# Fitting a nanobody to ribulokinase

An aspartate projects from a helix of ribulokinase from Alphaproteobacteria, placing a negative charge beside a small patch of alanines. A nanobody that covers this site must accommodate both kinds of surface. The structures and changes in binding described here are computational predictions, not measured results.

Target sequence: MALIAGTSTCVMALSDGPRPVPGVWGPYLGAVLPGLWLAEAGQSATGALLDHIIAWHGAGGVPEADMHRRICTRIDELRAVEGPHLAGRLHVLPDFHGNRSPLADPRAVGVVSGLTLDASFDSLCRLYFRTCVGIALGIRHIVDALDAGGFRIDTLHVAGGHLKNPLLMELYADAAGCTVVASAAEDAVLLGSAMVAATAAGLHPDLGAAATAMDQGGDTRAPDPAAAQRFDVDYGIFLAMHAQRREIDAMSD

Starting nanobody: EVQLVESGGGVVQPGGSLRLSCAASGFTFIIYIMSWVRQAPGKGPEWVSSIDELGDITDYADSVKGRFTISRDNSKNTLYLQMNSLRPEDTALYYCAKEARPSLPGSDYSSQGTLVTVSS

The two are predicted to dock like this:
């Protein structure tokens, strides 16, 4: 699966047959390669959401690259003292600009649960970290929707500005539960297309063998099993919050 | 310890209905895609239906579309299969499964299942 990740995130998955998934665009025959089907999903705000958090929080400011680096550095310091389960009572639904996938709900709104009166820079760092967790859990939600539709997603080919955020790259692996491969935008889509074409031509026995043979030297991160167990708890809460927001939205309409 | 316990099977005439239940314990039910699988006498396992974590996305084998409805109740850790317009070819052992992803801890089938017999 390819993620073109910047201010928003575009998600692309290919299959050898039509695999319709509710709330996911497609399937489109031949959109990328002849004889292959494209499913297209996305998150409407990812980098833009992190910028928004910086601009919105009283200890924030202008969401420039230096601010993101300062926040990520401080998150590393906080985790070194407090442990990897930073801000475990703070939970974010990242749908601040609707939910494109898997819900296809342009009226969906973001949720933050567990706010306090803490207005410090460390409070911004905790919110930023948990927002990154929410973004990665949103990718897990899309992957699970695709898997329910008969896809088998185990690898994320990530390209775009998120490659410069090591926290997001960590969380795409650990919270989404996929192997993460860092790629250029053209390389992520083209490599995915070339692997499927090579498998169809009989050069490789399957997409996994094709991926291994073609992707020689991309930076790779496997999920940490201990972190994945902690994020299973957070994912359960994330899904519970989705159900609660649905009830609140129904009552508000 | 992961446990999946099926119930609601029995003998029914063609055109009849049954509702199967699967009680789950020993794992965080809400985070898993759940499936029904059946095995007819002398045949291999056949996927019947799947449901996502919140019940928004469902899928069915062509042989059961329009007759079977999968659902779940996360407050009771329970998966359901409503089977209507049953046919003799629906006769099988039915079991629920916790879907595995390559990056998640193992997939589990029920150890027992529930028998559905459709006959005159």
């Amino acid at each position: 699966m390819a993620l073109i990740a910047g201010t928003s995130t575009c998600v692309m998955a290919l299959s050898d047959g039509p695999r319709p998934v509710p709330g996911v665009w497609g399937p489109y025959l031949g959109a990328v390669l002849p004889g292959l089907w494209l499913a297209e999903a996305g998150q409407s705000a990812t980098g833009a959401l992190l910028d928004h958090i910086i601009a919105w929080h009283g200890a924030g400011g202008v969401p420039e690259a230096d601010m993101h680096r300062r926040i990520c550095t401080r998150i590393d310091e906080l985790r070194a003292v407090e442990g990897p389960h930073l801000a475990g009572r703070l939970h974010v639904l990242p749908d601040f600009h609707g939910n494109r996938s898997p819900l296809a709900d342009p009226r969906a709104v973001g949720v933050v649960s567990g706010l306090t009166l803490d207005a410090s820079f460390d409070s911004l760092c905790r919110l930023y970290f948990r927002t990154c967790v929410g973004i990665a859990l949103g990718i897990r939600h899309i992957v699970d929707a695709l898997d329910a539709g008969g896809f088998r997603i185990d690898t994320l080919h990530v390209a775009g500005g998120h490659l410069k955020n090591p926290l997001l790259m960590e969380l795409y692996a650990d919270a989404a539960g996929c192997t993460v491969v860092a790629s250029a935008a053209e390389d992520a889509v083209l490599l995915g297309s070339a692997m499927v074409a090579a498998t169809a031509a009989g050069l490789h026995p399957d997409l996994g063998a094709a991926a291994t043979a073609m992707d020689q030297g991309g930076d790779t991160r496997a999920p940490d099993p201990a972190a994945a167990q902690r994020f299973d708890v957070d994912y359960g809460i994330f899904l519970a919050m989705h159900a609660q927001r649905r009830e609140i939205d129904a009552m508000s309409d | 310890e992961v446990q999946l316990v099926e119930s609601g099977g029995g003998v029914v005439q063609p055109g009849g209905s049954l509702r199967l239940s699967c009680a789950a314990s020993g794992f965080t039910f809400i985070i898993y895609i759940m499936s029904w699988v059946r095995q007819a006498p002398g045949k291999g396992p056949e996927w019947v239906s799947s449901i996502d974590e919140l019940g928004d996305i469902t899928d069915y084998a062509d042989s059961v579309k329009g007759r079977f409805t999968i659902s779940r109740d996360n407050s009771k850790n329970t998966l359901y299969l409503q089977m209507n317009s049953l046919r003799p070819e629906d006769t099988a052992l039915y079991y629920c499964a916790k879907e595995a992803r390559p990056s998640l801890p193992g997939s589990d089938y029920s150890s027992q299942g529930t028998l559905v017999t459709v006959s005159s």

Residues are numbered sequentially along each chain, not by an antibody scheme. Every substitution is in the binder, and each mutant is compared with the parent sequence, the best design up to that point.

## The CDR3 loop and the neighboring helix

The first mutant carries S103A in CDR3, where the serine only grazes target G177. The calculation strongly favors it, and it becomes the parent sequence. A103 rests against target D154 and C178, binder L104 reaches target P223, and the backbone of binder I31 gains a hydrogen bond to target R140. Binder R101 also moves its salt bridge from target D144 to D232. A methyl group probably settles here more easily than a hydroxyl that needs a partner, helping to seat the loop.

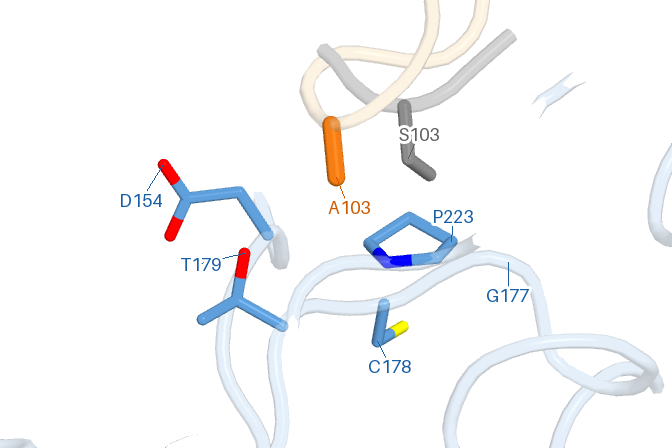
S103A near target D154, G177 and C178, with the old side chain gray, the new one orange and target residues blue. The close-ups each come from a single predicted structure, whose polar contacts are dashed; only those that persist from model to model count as bonds in the text.

I33R replaces an isoleucine that lies against the target helix at D144, D147 and A148. This mutant is strongly disfavored, and the calculation finds no reliable placement for it. Although the aspartates might seem to invite a positive charge, arginine may be too long for the space.

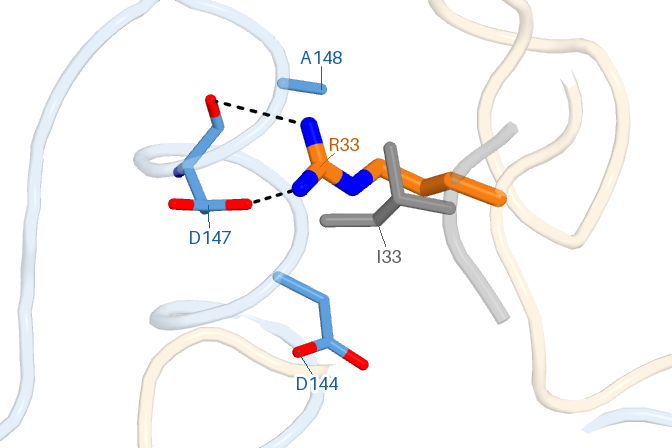
I33R beside target D144, D147 and A148.

A103G removes the methyl group that meets target D154 and C178. The calculation disfavors the change. Glycine only skims target D154, G177 and P223, and the hydrogen bond from binder I31 to target R140 disappears. Alanine's advantage over serine therefore seems to involve filling space or restraining the loop, beyond simply lacking a hydroxyl.

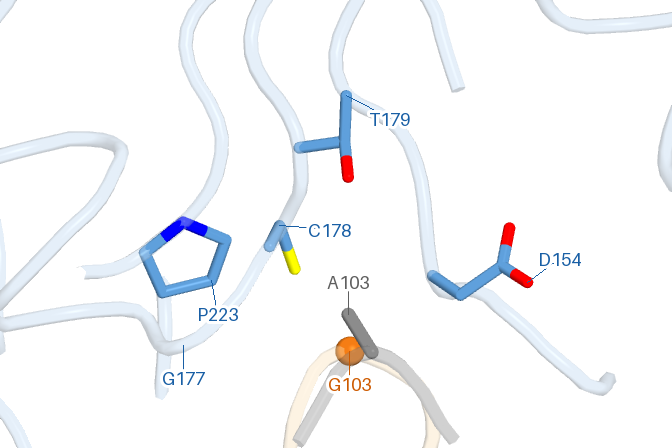
A103G with target D154, G177, C178 and P223.

In R101T, the original arginine forms a salt bridge with target D232, hydrogen-bonds to the backbone of A176 and leans on R140 despite their like charges. The substitution is heavily disfavored. No dependable pose emerges, plausibly because threonine has neither the reach nor the charge to maintain those links.

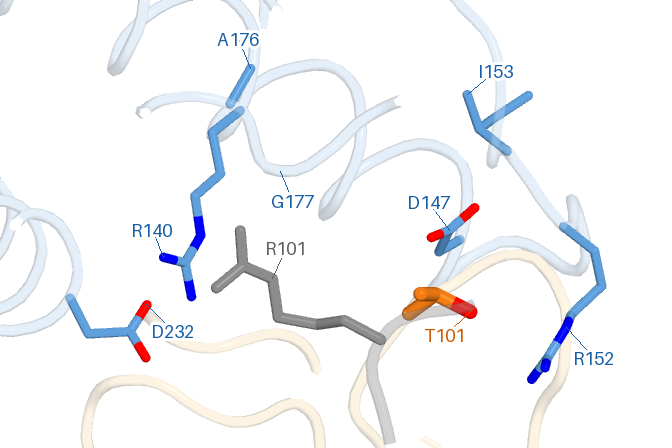
R101T overlaid on the parent's pose, with target R140, A176 and D232.

E99R reverses the charge of a glutamate paired with target R152. The calculation strongly disfavors this mutant and leaves its position uncertain. The likely cause is that an attraction has become a repulsion between arginines.

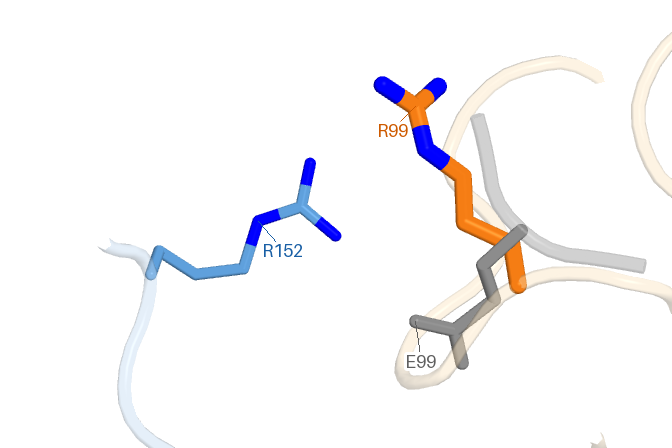
E99R overlaid on the parent's pose, with target R152.

The next mutant combines I33P, at the contact with target D144, D147 and A148, and P102V, where the binder's proline touches target D154. It is strongly disfavored and yields no convincing complex. Adding proline could distort one backbone segment while removing it loosens another, but the effects cannot be separated.

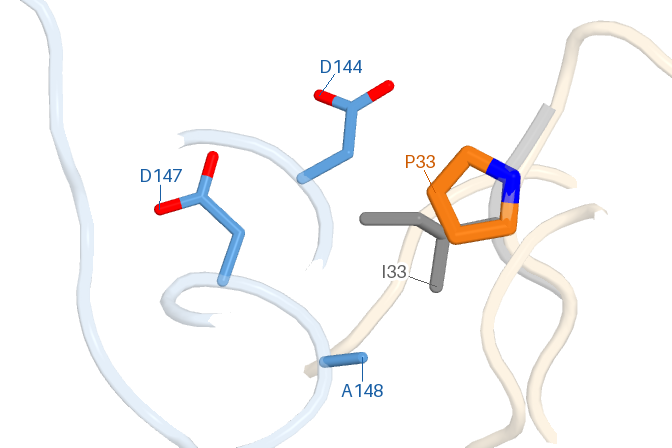
I33P overlaid on the parent's pose, with target D144, D147 and A148.

## CDR2 and its flanking strands

D56E lengthens an aspartate that forms a salt bridge with target R246. The result is disfavored by the calculation. Glutamate keeps the same bridge, so the contacts do not explain the difference.

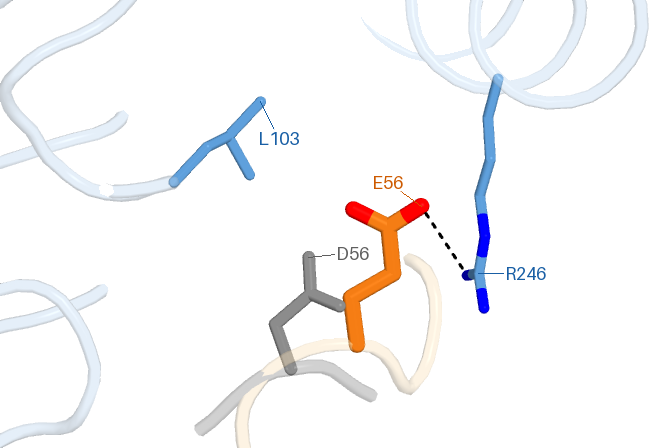
D56E near target L103 and R246.

D59F and A103R are made together, replacing an aspartate that touches target G149 and the alanine against target D154 and C178. The calculation disfavors the pair. F59 spreads over target V21, P22, A148 and G149, while R103 retains the D154 contact and forms salt bridges with target D144 and D147. Binder R101 also gains a bridge to D144. However, the nanobody shifts: its I30 leaves target L239, and its I57 leaves target V21 and A145. The new interactions may not repay the disturbed fit, though neither substitution can be blamed alone.

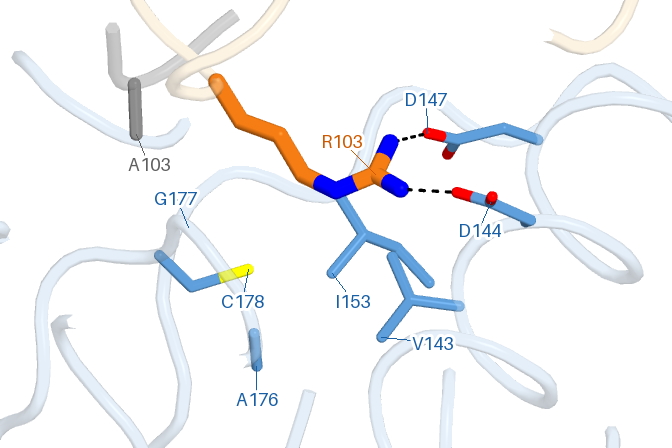
A103R among target D144, D147 and C178.

E53T alters a glutamate that touches target D144, Y235 and L239 and hydrogen-bonds to the tyrosine. This substitution is favored and joins S103A in the parent sequence. Threonine stays against D144 and L239 but gives up Y235, and the hydrogen bond between binder I31 and target R140 is also lost. Removing a negative charge from beside D144 probably outweighs these losses, with a compact side chain preserving the fit.

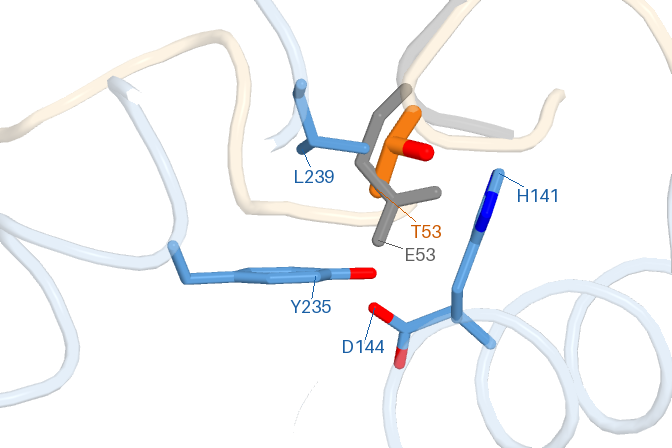
E53T with target D144, Y235 and L239.

I33V trims the side chain on target D144, D147 and A148, while I57F, in the same mutant, enlarges one on target V21, P22, A145 and A148. The calculation favors the combination, and both substitutions are carried forward. V33 keeps the same partners, and F57 now lies against target P102 and A145. Binder S50 comes to rest on target A148, although binder E99 approaches the like-charged target D147 and binder A103 loses contact with target P223. A closer fit around the helix may be responsible, but the credit belongs to the pair.

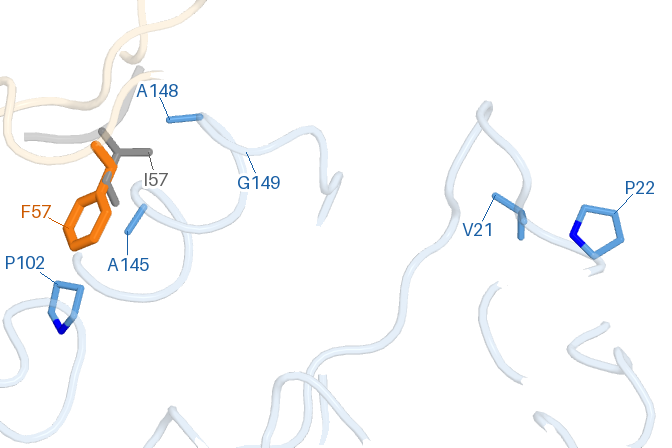
I57F with target V21, P22, P102, A145 and A148.

S50F puts an aromatic ring in place of the serine now touching target A148. It is strongly disfavored by the calculation. Phenylalanine still meets A148, and binder E99 is no longer close to target D147, so the contacts offer no clear explanation. The ring may crowd a space suited to a small residue.

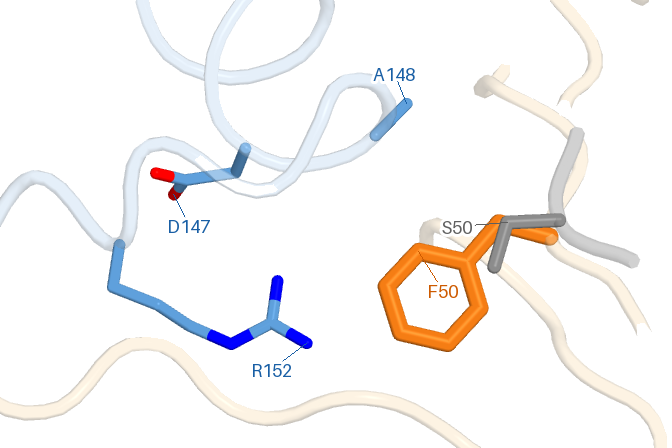
S50F beside target D147, A148 and R152.

## The helical face of the target

I30L changes the branching of a side chain on target L239, and the accompanying D52H replaces an aspartate in slight contact with target D144, A145 and A148. The calculation strongly disfavors this mutant and cannot place it reliably. Histidine might crowd the helix, or leucine might fit poorly, but neither is tested alone.

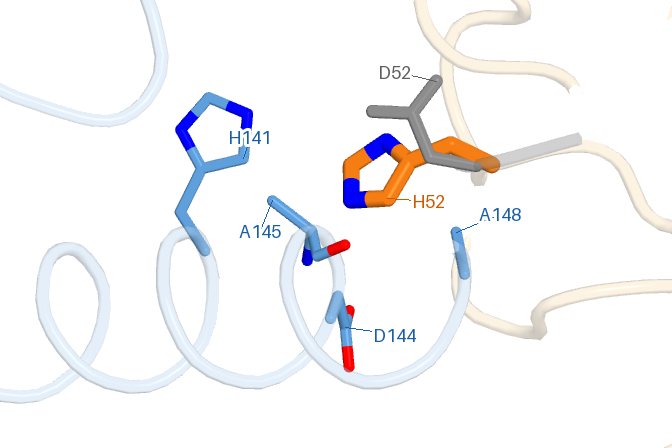
D52H near target H141, D144, A145 and A148.

L54I is paired with R101G. The leucine contacts target L239 and H242, while the arginine lies along target R140 and bridges to D232. Together the substitutions are heavily disfavored, with no well-defined complex. Loss of the arginine is a likely cause, given the outcome of R101T, although L54I may contribute.

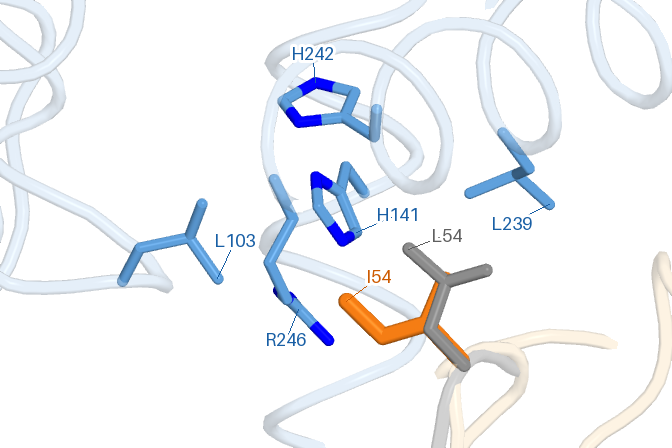
L54I overlaid on the parent's pose, with target L239 and H242.

T53Y enlarges the threonine that sits against target D144 and L239. The calculation strongly disfavors it, and no trustworthy pose results. Tyrosine is uncharged, like threonine, so avoiding repulsion appears insufficient here. The side chain probably must also be compact.

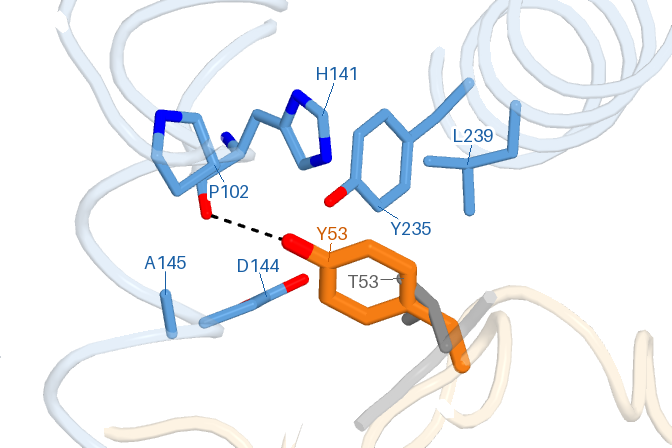
T53Y among target H141, D144, Y235 and L239.

S50Y returns to the serine beside target A148, this time with a ring that bears a hydroxyl. This mutant is strongly disfavored and has no settled position on the target. Since phenylalanine also fares badly, bulk is the simplest shared explanation.

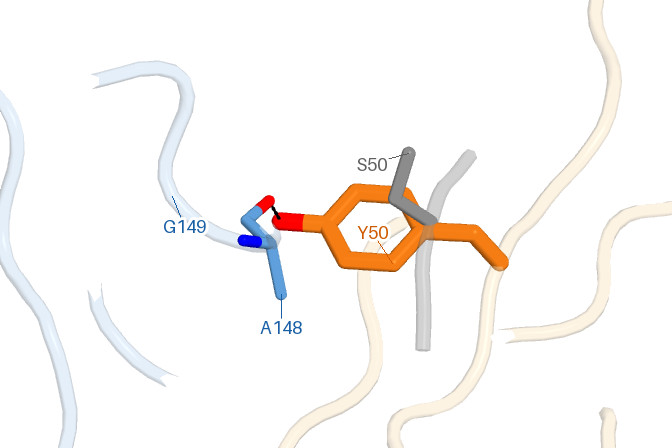
S50Y beside target A148 and G149.

## The interface as a whole

The best design carries I33V, E53T, I57F and S103A, and the calculation strongly favors it over the starting nanobody. Its interface is predicted with confidence, though whether it really binds is unknown.

Final sequence: EVQLVESGGGVVQPGGSLRLSCAASGFTFIIYVMSWVRQAPGKGPEWVSSIDTLGDFTDYADSVKGRFTISRDNSKNTLYLQMNSLRPEDTALYYCAKEARPALPGSDYSSQGTLVTVSS

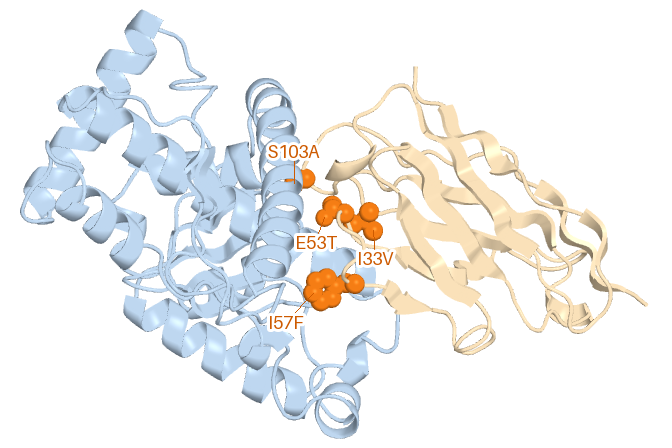
The final complex, with the target pale blue, the binder pale orange and side chains that differ from the start as orange spheres.

The predictions favor a binder that covers the target helix from D144 to A148 with modest, uncharged side chains: valine or isoleucine at 33, serine at 50 and threonine at 53. Phenylalanine at 57, favored together with V33, extends this surface to target P102. Binder I30, I31 and L54 supply nonpolar contacts along the helix bearing target Y235 and L239. In CDR3, alanine is the preferred residue tested at 103, while binder P102, L104 and P105 meet target D154, P223, P225 and A228.

The modelled interface also calls for specific charges: arginine at 101 for target D232, aspartate at 56 for target R246, and glutamate rather than arginine at 99. The predictions argue against aromatic rings at 50 or 53, an acid at 53, arginine at 33, glycine at 103 and any of the tested shortenings of R101. Extra salt bridges offer no assured gain in predicted binding when they come with a disturbed fit.